# A minibinder on the strands and loops of 5-hydroxyisourate hydrolase

The surface covered by the binder was a patch of β-strands and adjoining loops on a bacterial 5-hydroxyisourate hydrolase, formed by residues near both ends of the chain. The 64-residue binder presented its second and third helices to it. All structures and binding effects here were computed, not measured, and may be mistaken.

Target sequence: MSGKLSTHVLDTVHGCPARNMQIDLWAIADDGRKNLLKTLYTNQDGRTDELLLNETEIKAGIYEICFYVSDYFANCGAVLPEPNFLTTVPVRFGIANGSDRYHVPLLVSPWAYSTYRGS

Starting binder sequence: MNEYEKIYEELKEEYFGGDVDSDTAEPLKKLKEIVILYFEKPGESDKKFRKIVKKLFKHFKEML

This is the structural model for those sequences.
């Protein structure tokens, strides 16, 4: 199997995949500069229809996925303090081998999140 | 164990059984913490909590 980068977002307040959440994927250069690679939105399953990085794009490096959490919950009708406790959730991570699969899911509520390297 | 923790653990046993590998157990522990934190706020109920946790477990099985 060729390498890839994927995500999956679960809304722990409503008990459902987080649909229509904006996700930005950044590459982080050695000097700390961030270069925007893609902007995607989660689909009805809380995944993205296009991989964050497909087999031809993935390479070793430092990346950051930025999840637009507060906009998502606002669109769900949540009434939360301004500014929200969680605004965007940046997850910075490394890809050591572009031939490996990387899955970076997000469990999220307005007050907490968790991420991990999935399968 | 408070009431939400009891409910969560009962449903976890129902949906995943007693033997959960470590790659599943740690994310399930994190999910518990996030969900219970939310439901400890005023205006929430055991019935709503049960409903949400069941939905989460259905999707969580497919997420892993």
């Amino acid at each position: 199997m060729s390498g890839k980068l994927s995500t999956h977002v679960l809304d722990t307040v409503h008990g459902c995949p987080a649909r229509n959440m904006q996700i930005d994927l950044w590459a982080i250069a050695d000097d700390g500069r961030k270069n925007l690679l893609k902007t995607l939105y989660t689909n009805q399953d809380g995944r993205t229809d296009e991989l964050l990085l497909n087999e031809t794009e993935i390479k070793a490096g430092i990346y950051e996925i930025c999840f637009y959490v507060s906009d998502y919950f606002a669109n769900c009708g949540a009434v939360l303090p301004e500014p929200n406790f969680l605004t965007t959730v940046p997850v910075r991570f490394g890809i050591a081998n572009g031939s490996d699969r990387y899955h970076v899911p997000l469990l999220v509520s307005p007050w907490a999140y968790s991420t991990y390297r999935g399968s | 164990m408070n009431e939400y923790e009891k409910i969560y653990e009962e449903l976890k046993e129902e949906y995943f059984g007693g033997d959960v590998d470590s790659d599943t157990a740690e994310p399930l522990k994190k999910l518990k913490e996030i969900v219970i934190l939310y439901f400890e706020k005023p205006g929430e109920s055991d019935k709503k909590f049960r409903k949400i946790v069941k939905k989460l477990f259905k999707h969580f099985k497919e997420m892993l």

Initially, helix 2 ran from the target's Tyr116 past Leu107 and Thr12 to Trp111. Helix 3 lay along the target's His14, Gly15 and Leu10, ending near His8 and Pro105. Each step edited the running best and was compared with it.

## The Trp111 edge and the binder's tail

In step 1, predicted binding after methionine in place of Pro42 and valine in place of Leu64 was improved. Pro42, in helix 2, had made no lasting contact, whereas methionine brushed the target's Trp111. The terminal valine still grazed the target's Tyr116 but no longer Ser119. These faint contacts explained little, and both edits were carried forward.

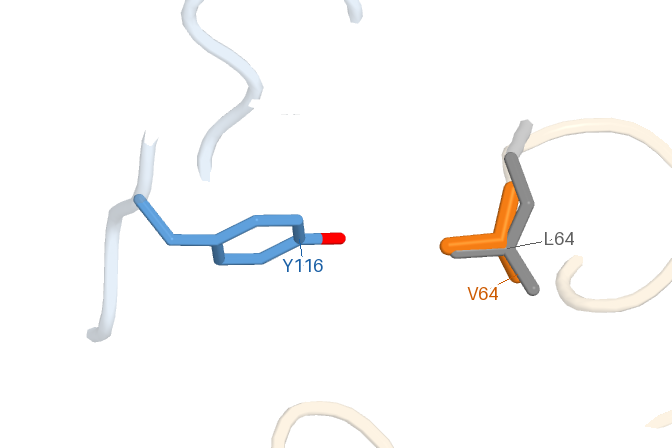
Valine in place of Leu64 near the target's Tyr116, with the old side chain gray, the new one orange and target residues blue. Here and below, any dashes link polar atoms that lie close in one sampled model; the description keeps to bonds found in a majority of the models.

In step 2, arginine in place of Tyr38 was likely a setback. The helix 2 tyrosine had rested against the target's Val13, Ser109, Pro110 and Trp111. Arginine hydrogen-bonded to the Val13 backbone and kept Trp111 but lost Ser109 and Pro110. A long, charged side chain may have suited this largely nonpolar edge poorly.

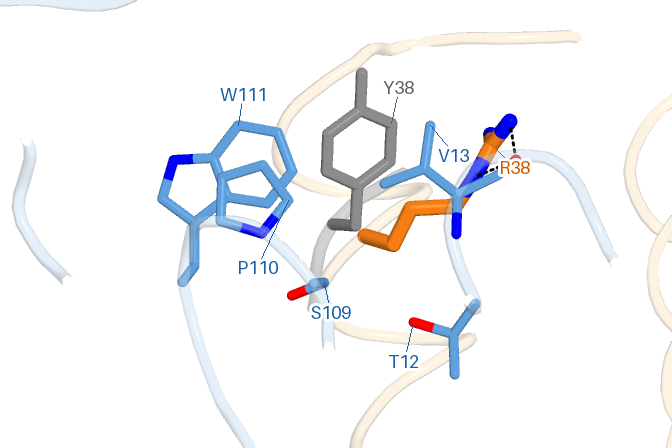
Arginine in place of Tyr38, with the target's Val13, Ser109, Pro110 and Trp111.

## Helix 3 along Leu107, His14 and Leu10

In step 3, after phenylalanine in place of Asp23 and lysine in place of Phe60, the predicted affinity was much lower. Position 23 held no stable contact either way. Phe60 had covered the target's Leu107, which lysine did not engage. Losing that hydrophobic contact was the more plausible cause, although it was not tested alone.

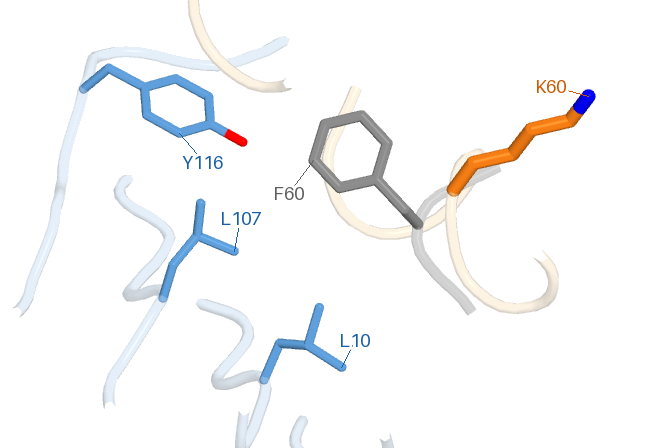
Lysine in place of Phe60, with the target's Leu10, Leu107 and Tyr116.

In step 4, with tyrosine in place of Ile52, the binder was expected to bind far less tightly. Isoleucine had sat against the target's His14, and the variant could not be placed reliably on the target. The ring was perhaps too large to fit beside that loop.

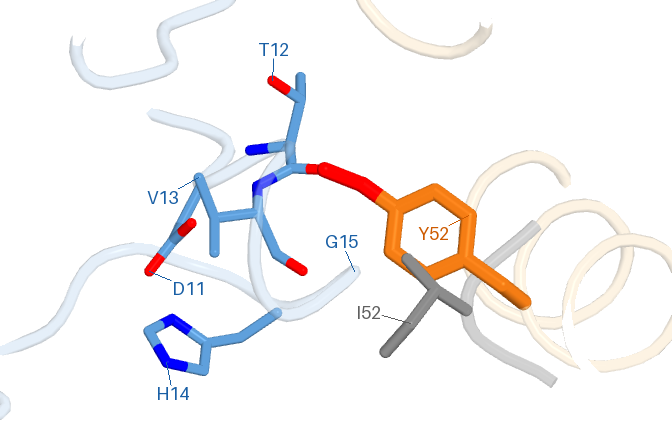
Tyrosine in place of Ile52, beside target residues Asp11 to Gly15.

In step 5, threonine in place of Leu56 and leucine in place of Phe60 were predicted to leave a poorer binder than the running best. Leu56 had spanned the target's Leu10, Thr12 and Gly15, but threonine reached only Leu10. Position 60 moved from the target's Leu107 to Leu10. Both smaller side chains gave up contacts, so either could have been responsible.

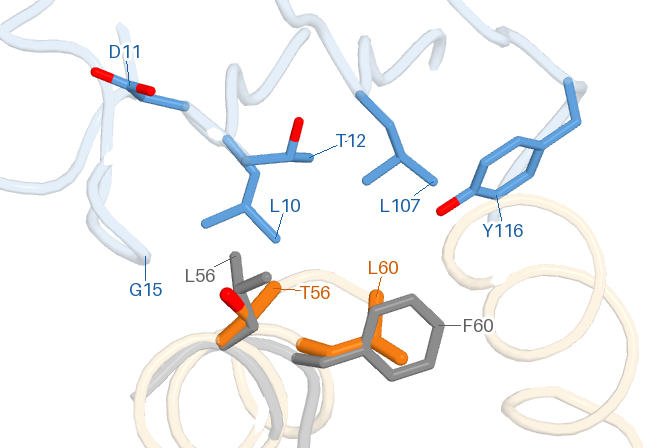
Threonine in place of Leu56 and leucine in place of Phe60, with the target's Leu10, Thr12, Gly15 and Leu107.

## Both helices, from Trp111 to Tyr116

In step 6, tryptophan in place of Lys41 appeared detrimental to modelled binding. The helix 2 lysine had lain against the target's Trp111, while the new indole only skimmed it. A flexible chain probably settled against that ring more easily than a second rigid ring could.

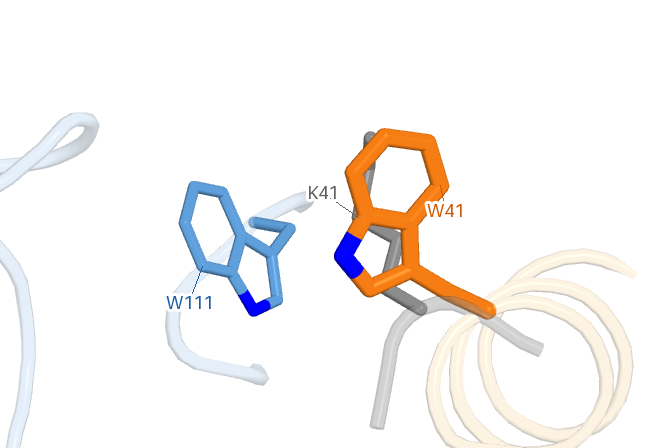
Tryptophan in place of Lys41, beside the target's Trp111.

In step 7, predicted binding after isoleucine in place of Pro27 and threonine in place of Ile52 was essentially unchanged. Isoleucine kept proline's contact with the target's Tyr116. Threonine exchanged firm contact with the target's His14 for light contact along Thr12 to Gly15, suggesting that a small polar residue was tolerated there. Neither edit was kept from this step.

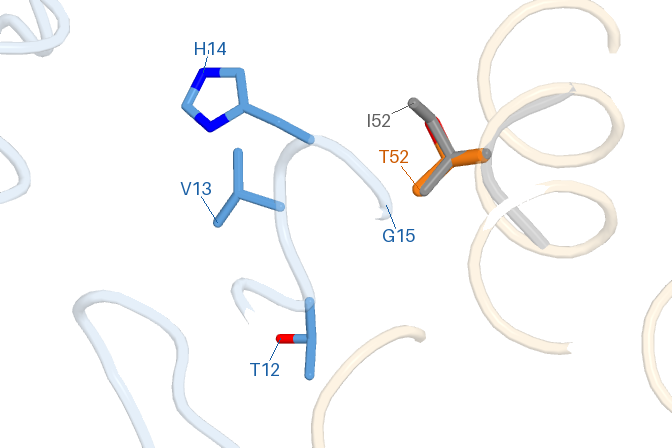
Threonine in place of Ile52, with the target's Thr12, Val13, His14 and Gly15.

In step 8, isoleucine in place of Leu56 together with serine in place of Glu62 was likely a setback. Isoleucine retained the target's Thr12 and Gly15 but lost Leu10, while position 62 remained in marginal contact with the target's Arg47. Branching close to the backbone, shared with the earlier threonine, may have fitted poorly at position 56. Removing a negative charge near Arg47 could also have contributed.

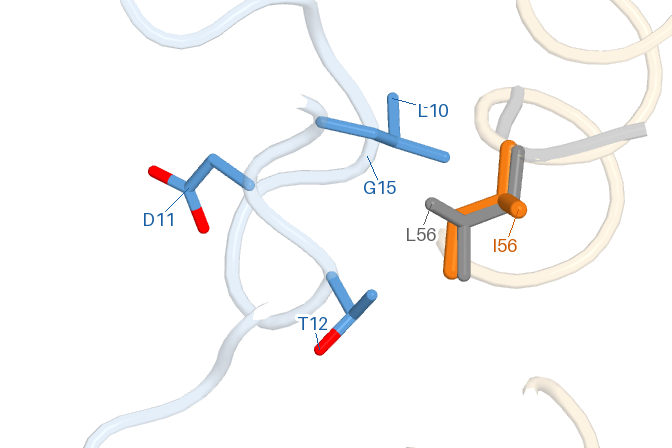
Isoleucine in place of Leu56, with the target's Leu10, Thr12 and Gly15.

In step 9, after glutamine in place of Leu31 and methionine in place of Lys41, the computed affinity was much lower. Methionine preserved the contact with the target's Trp111. Leu31, in helix 2, had met the target's Thr12, whereas glutamine only grazed Leu10 and Leu107. An unpaired amide between these leucines may have been costly, though the edits were not separated.

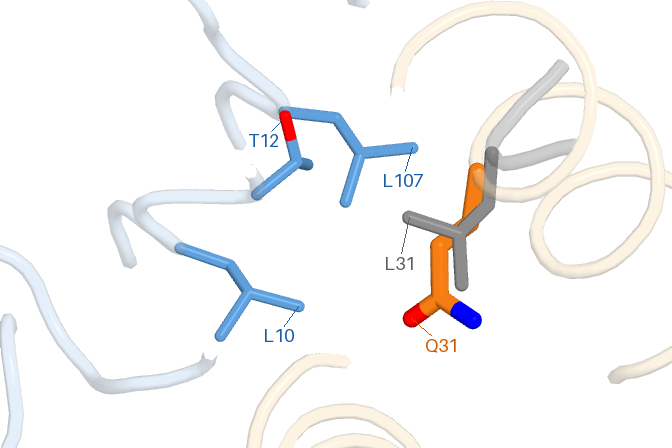
Glutamine in place of Leu31, with the target's Leu10, Thr12 and Leu107.

## Around the Thr12 to His14 loop

In step 10, with isoleucine in place of Pro27 and asparagine in place of Leu56, the binder was expected to bind more tightly. Position 27 again met the target's Tyr116. Asparagine gave up the target's Leu10 and Gly15 but stayed against Thr12 and hydrogen-bonded to its backbone. The binder's Glu62 and Met63 also gained backbone hydrogen bonds to the target's His8, and Met63 to His103.

Isoleucine at position 27 had brought no gain in its earlier pairing, which pointed to the asparagine without isolating it. Unlike the glutamine at position 31, this amide had found a partner. Both edits were carried forward.

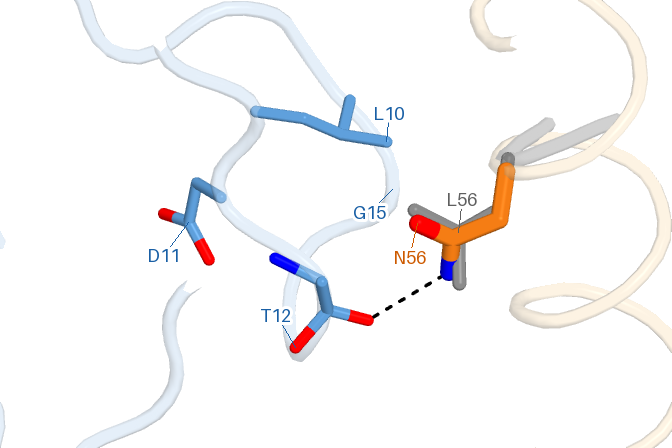
Asparagine in place of Leu56, with the target's Leu10, Asp11, Thr12 and Gly15.

In step 11, alanine in place of Tyr38 was predicted to give a better binder than the running best. Alanine kept only the target's Trp111, relinquishing Val13 and Pro110, but the binder's Met42 now settled against both Val13 and Trp111. Removing the ring apparently made room for the methionine, which the long arginine had not done to the same extent. The edit was kept, although some backbone hydrogen bonds at the binder's tail disappeared.

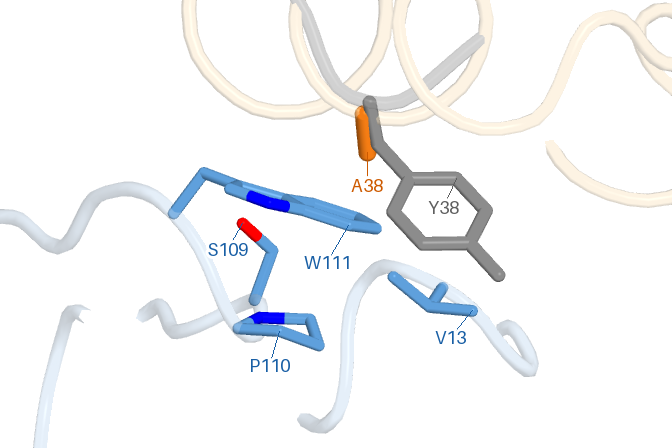
Alanine in place of Tyr38, with the target's Val13, Pro110 and Trp111.

In step 12, aspartate in place of Leu37 and arginine in place of Lys55 appeared inconsequential for predicted binding. Aspartate loosened the helix 2 contact with the target's Trp111. Arginine reproduced lysine's hydrogen bond to the target's His14 backbone and its contact with Gly15, as a similar long cation might. The running best stood.

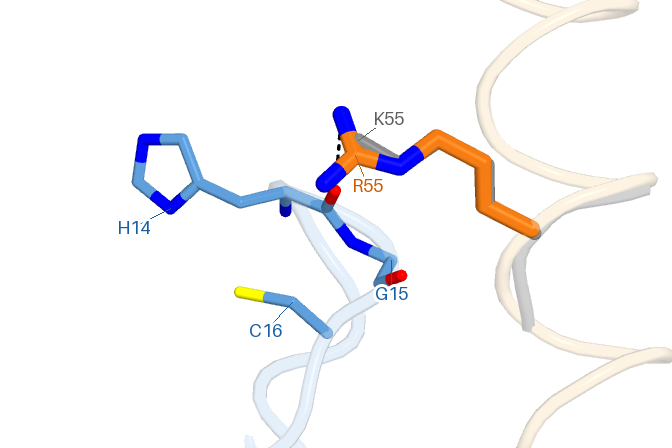
Arginine in place of Lys55, with the target's His14, Gly15 and Cys16.

In step 13, predicted binding after glutamate in place of Leu37 and arginine in place of Asn56 was sharply reduced. The earlier contacts had been with the target's Trp111 and Thr12, respectively, but no trustworthy arrangement emerged for the variant. Since an acid had just been tolerated at position 37, arginine crowding the space beside Thr12 was the likelier cause.

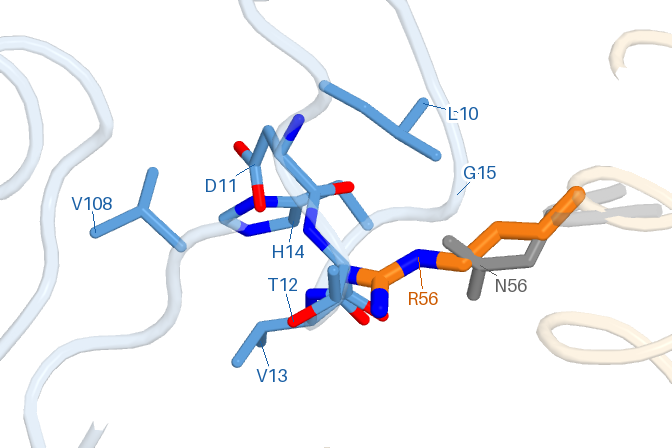
Arginine in place of Asn56, with the variant overlaid on the earlier design's pose beside target residues Leu10 to Gly15.

## Helix 2 over Val13 and Leu107

In step 14, serine in place of Asp21 with tyrosine in place of Ala38 was likely a setback. Position 21, in a binder loop, had no persistent contact before or after. The restored tyrosine regained the target's Val13 and Pro110, while the binder's Met42 lost Val13 and Trp111. This mirrored step 11 and supported competition between the two side chains for one space.

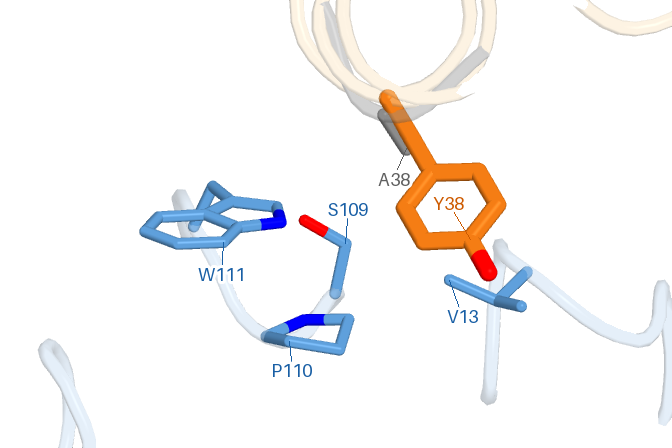
Tyrosine in place of Ala38, with the target's Val13, Pro110 and Trp111.

In step 15, after arginine in place of Ile34, the predicted affinity was much lower. Isoleucine had nestled among the target's Thr12, Leu107, Ala112, Tyr113 and Ser114. Arginine hydrogen-bonded to Ser114 but lost Leu107, and the binder's Leu31 and Leu37 came away from the target's Thr12 and Trp111. The new bond seemingly could not repay the cost of a bulky charge in this central site.

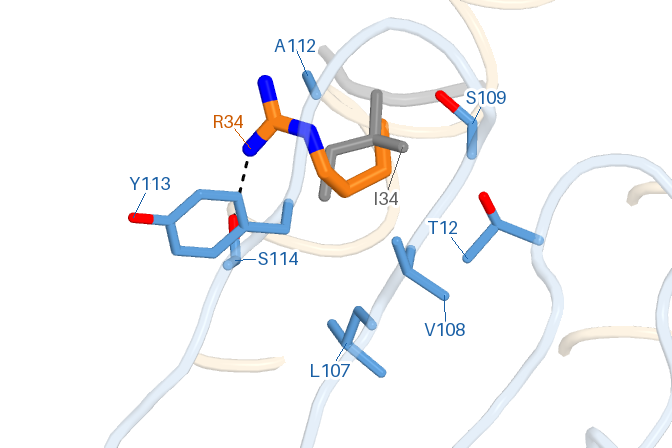
Arginine in place of Ile34, with the target's Thr12, Leu107, Ala112, Tyr113 and Ser114.

In step 16, with alanine in place of Leu31 and serine in place of Ile52, the binder was expected to bind about as tightly. Alanine lost the target's Thr12 and only brushed Leu107. Serine traded contact with the target's His14 for hydrogen bonds to the Thr12 and Val13 backbone. Gains and losses may have cancelled, or both positions may simply have tolerated small residues. Neither edit was adopted.

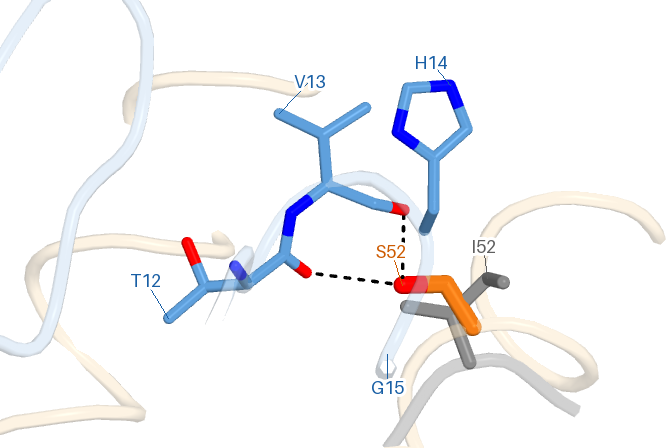
Serine in place of Ile52, with the target's Thr12, Val13 and His14.

## Helix 3 from Gly15 to His8

In step 17, phenylalanine in place of Lys55 and lysine in place of Glu62 were predicted to leave binding level with the running best, and were set aside. Phenylalanine still covered the target's Gly15 but lost the hydrogen bond to His14, which therefore seemed dispensable. Position 62 bonded to the target's Arg47 through its own backbone, an interaction that survived the charge reversal.

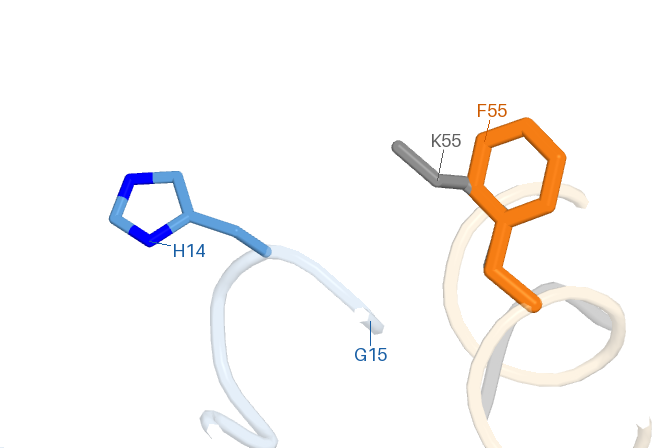
Phenylalanine in place of Lys55, with the target's His14 and Gly15.

In step 18, lysine in place of Glu62 and isoleucine in place of Val64 appeared inconsequential for computed binding and were not retained. The backbone bond to the target's Arg47 again persisted. Valine had grazed the target's His103 and Ser119, and isoleucine only Ser119, consistent with a loosely engaged terminus.

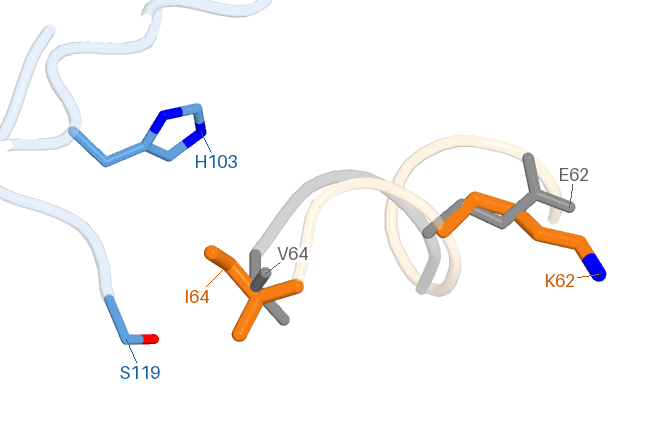
Lysine in place of Glu62 and isoleucine in place of Val64, with the target's His103 and Ser119.

In step 19, predicted binding after phenylalanine in place of Met63 was essentially unchanged. Methionine had lain among the target's His8, Leu10, Pro105 and Leu107, and the ring added Val9 and Leu106. The site apparently accepted either large hydrophobic residue without rewarding the wider contact, and methionine stayed.

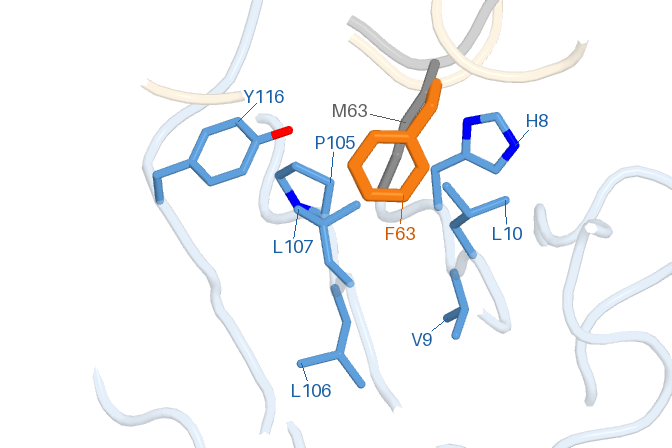
Phenylalanine in place of Met63, with the target's His8, Val9, Leu10, Pro105, Leu106 and Leu107.

## The interface as a whole

The best design was that of step 11, carrying Ile27, Ala38, Met42, Asn56 and Val64. It was predicted to bind far better than the starting design, with a confidently modelled interface.

Final binder sequence: MNEYEKIYEELKEEYFGGDVDSDTAEILKKLKEIVILAFEKMGESDKKFRKIVKKNFKHFKEMV

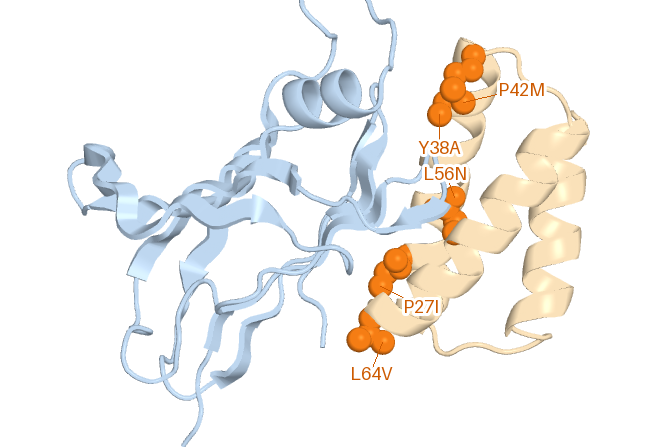
The final complex, with the target pale blue, the binder pale orange and side chains differing from the start as orange spheres.

On helix 2, the predictions favored a compact hydrophobic residue at binder position 34, between the target's Thr12 and Leu107. They favored a small residue at 38, apparently letting Met42 reach the target's Val13 and Trp111, and lysine over tryptophan at 41. On helix 3, they favored asparagine at 56, bonded to the target's Thr12 backbone, and retention of Phe60, although both preferences rested on paired edits. Methionine or phenylalanine served at 63, and isoleucine or a small polar residue at 52, while positions 55 and 62 were permissive.

The predictions argued against arginine at binder positions 34 and 38, tyrosine at 38 alongside Met42, and tyrosine at 52. Less directly, they disfavored glutamine at 31, lysine at 60, and arginine or β-branched residues at 56. Across this surface they favored side chains sized to the available space, and an extra hydrogen bond or a broader contact did not by itself raise the predicted affinity.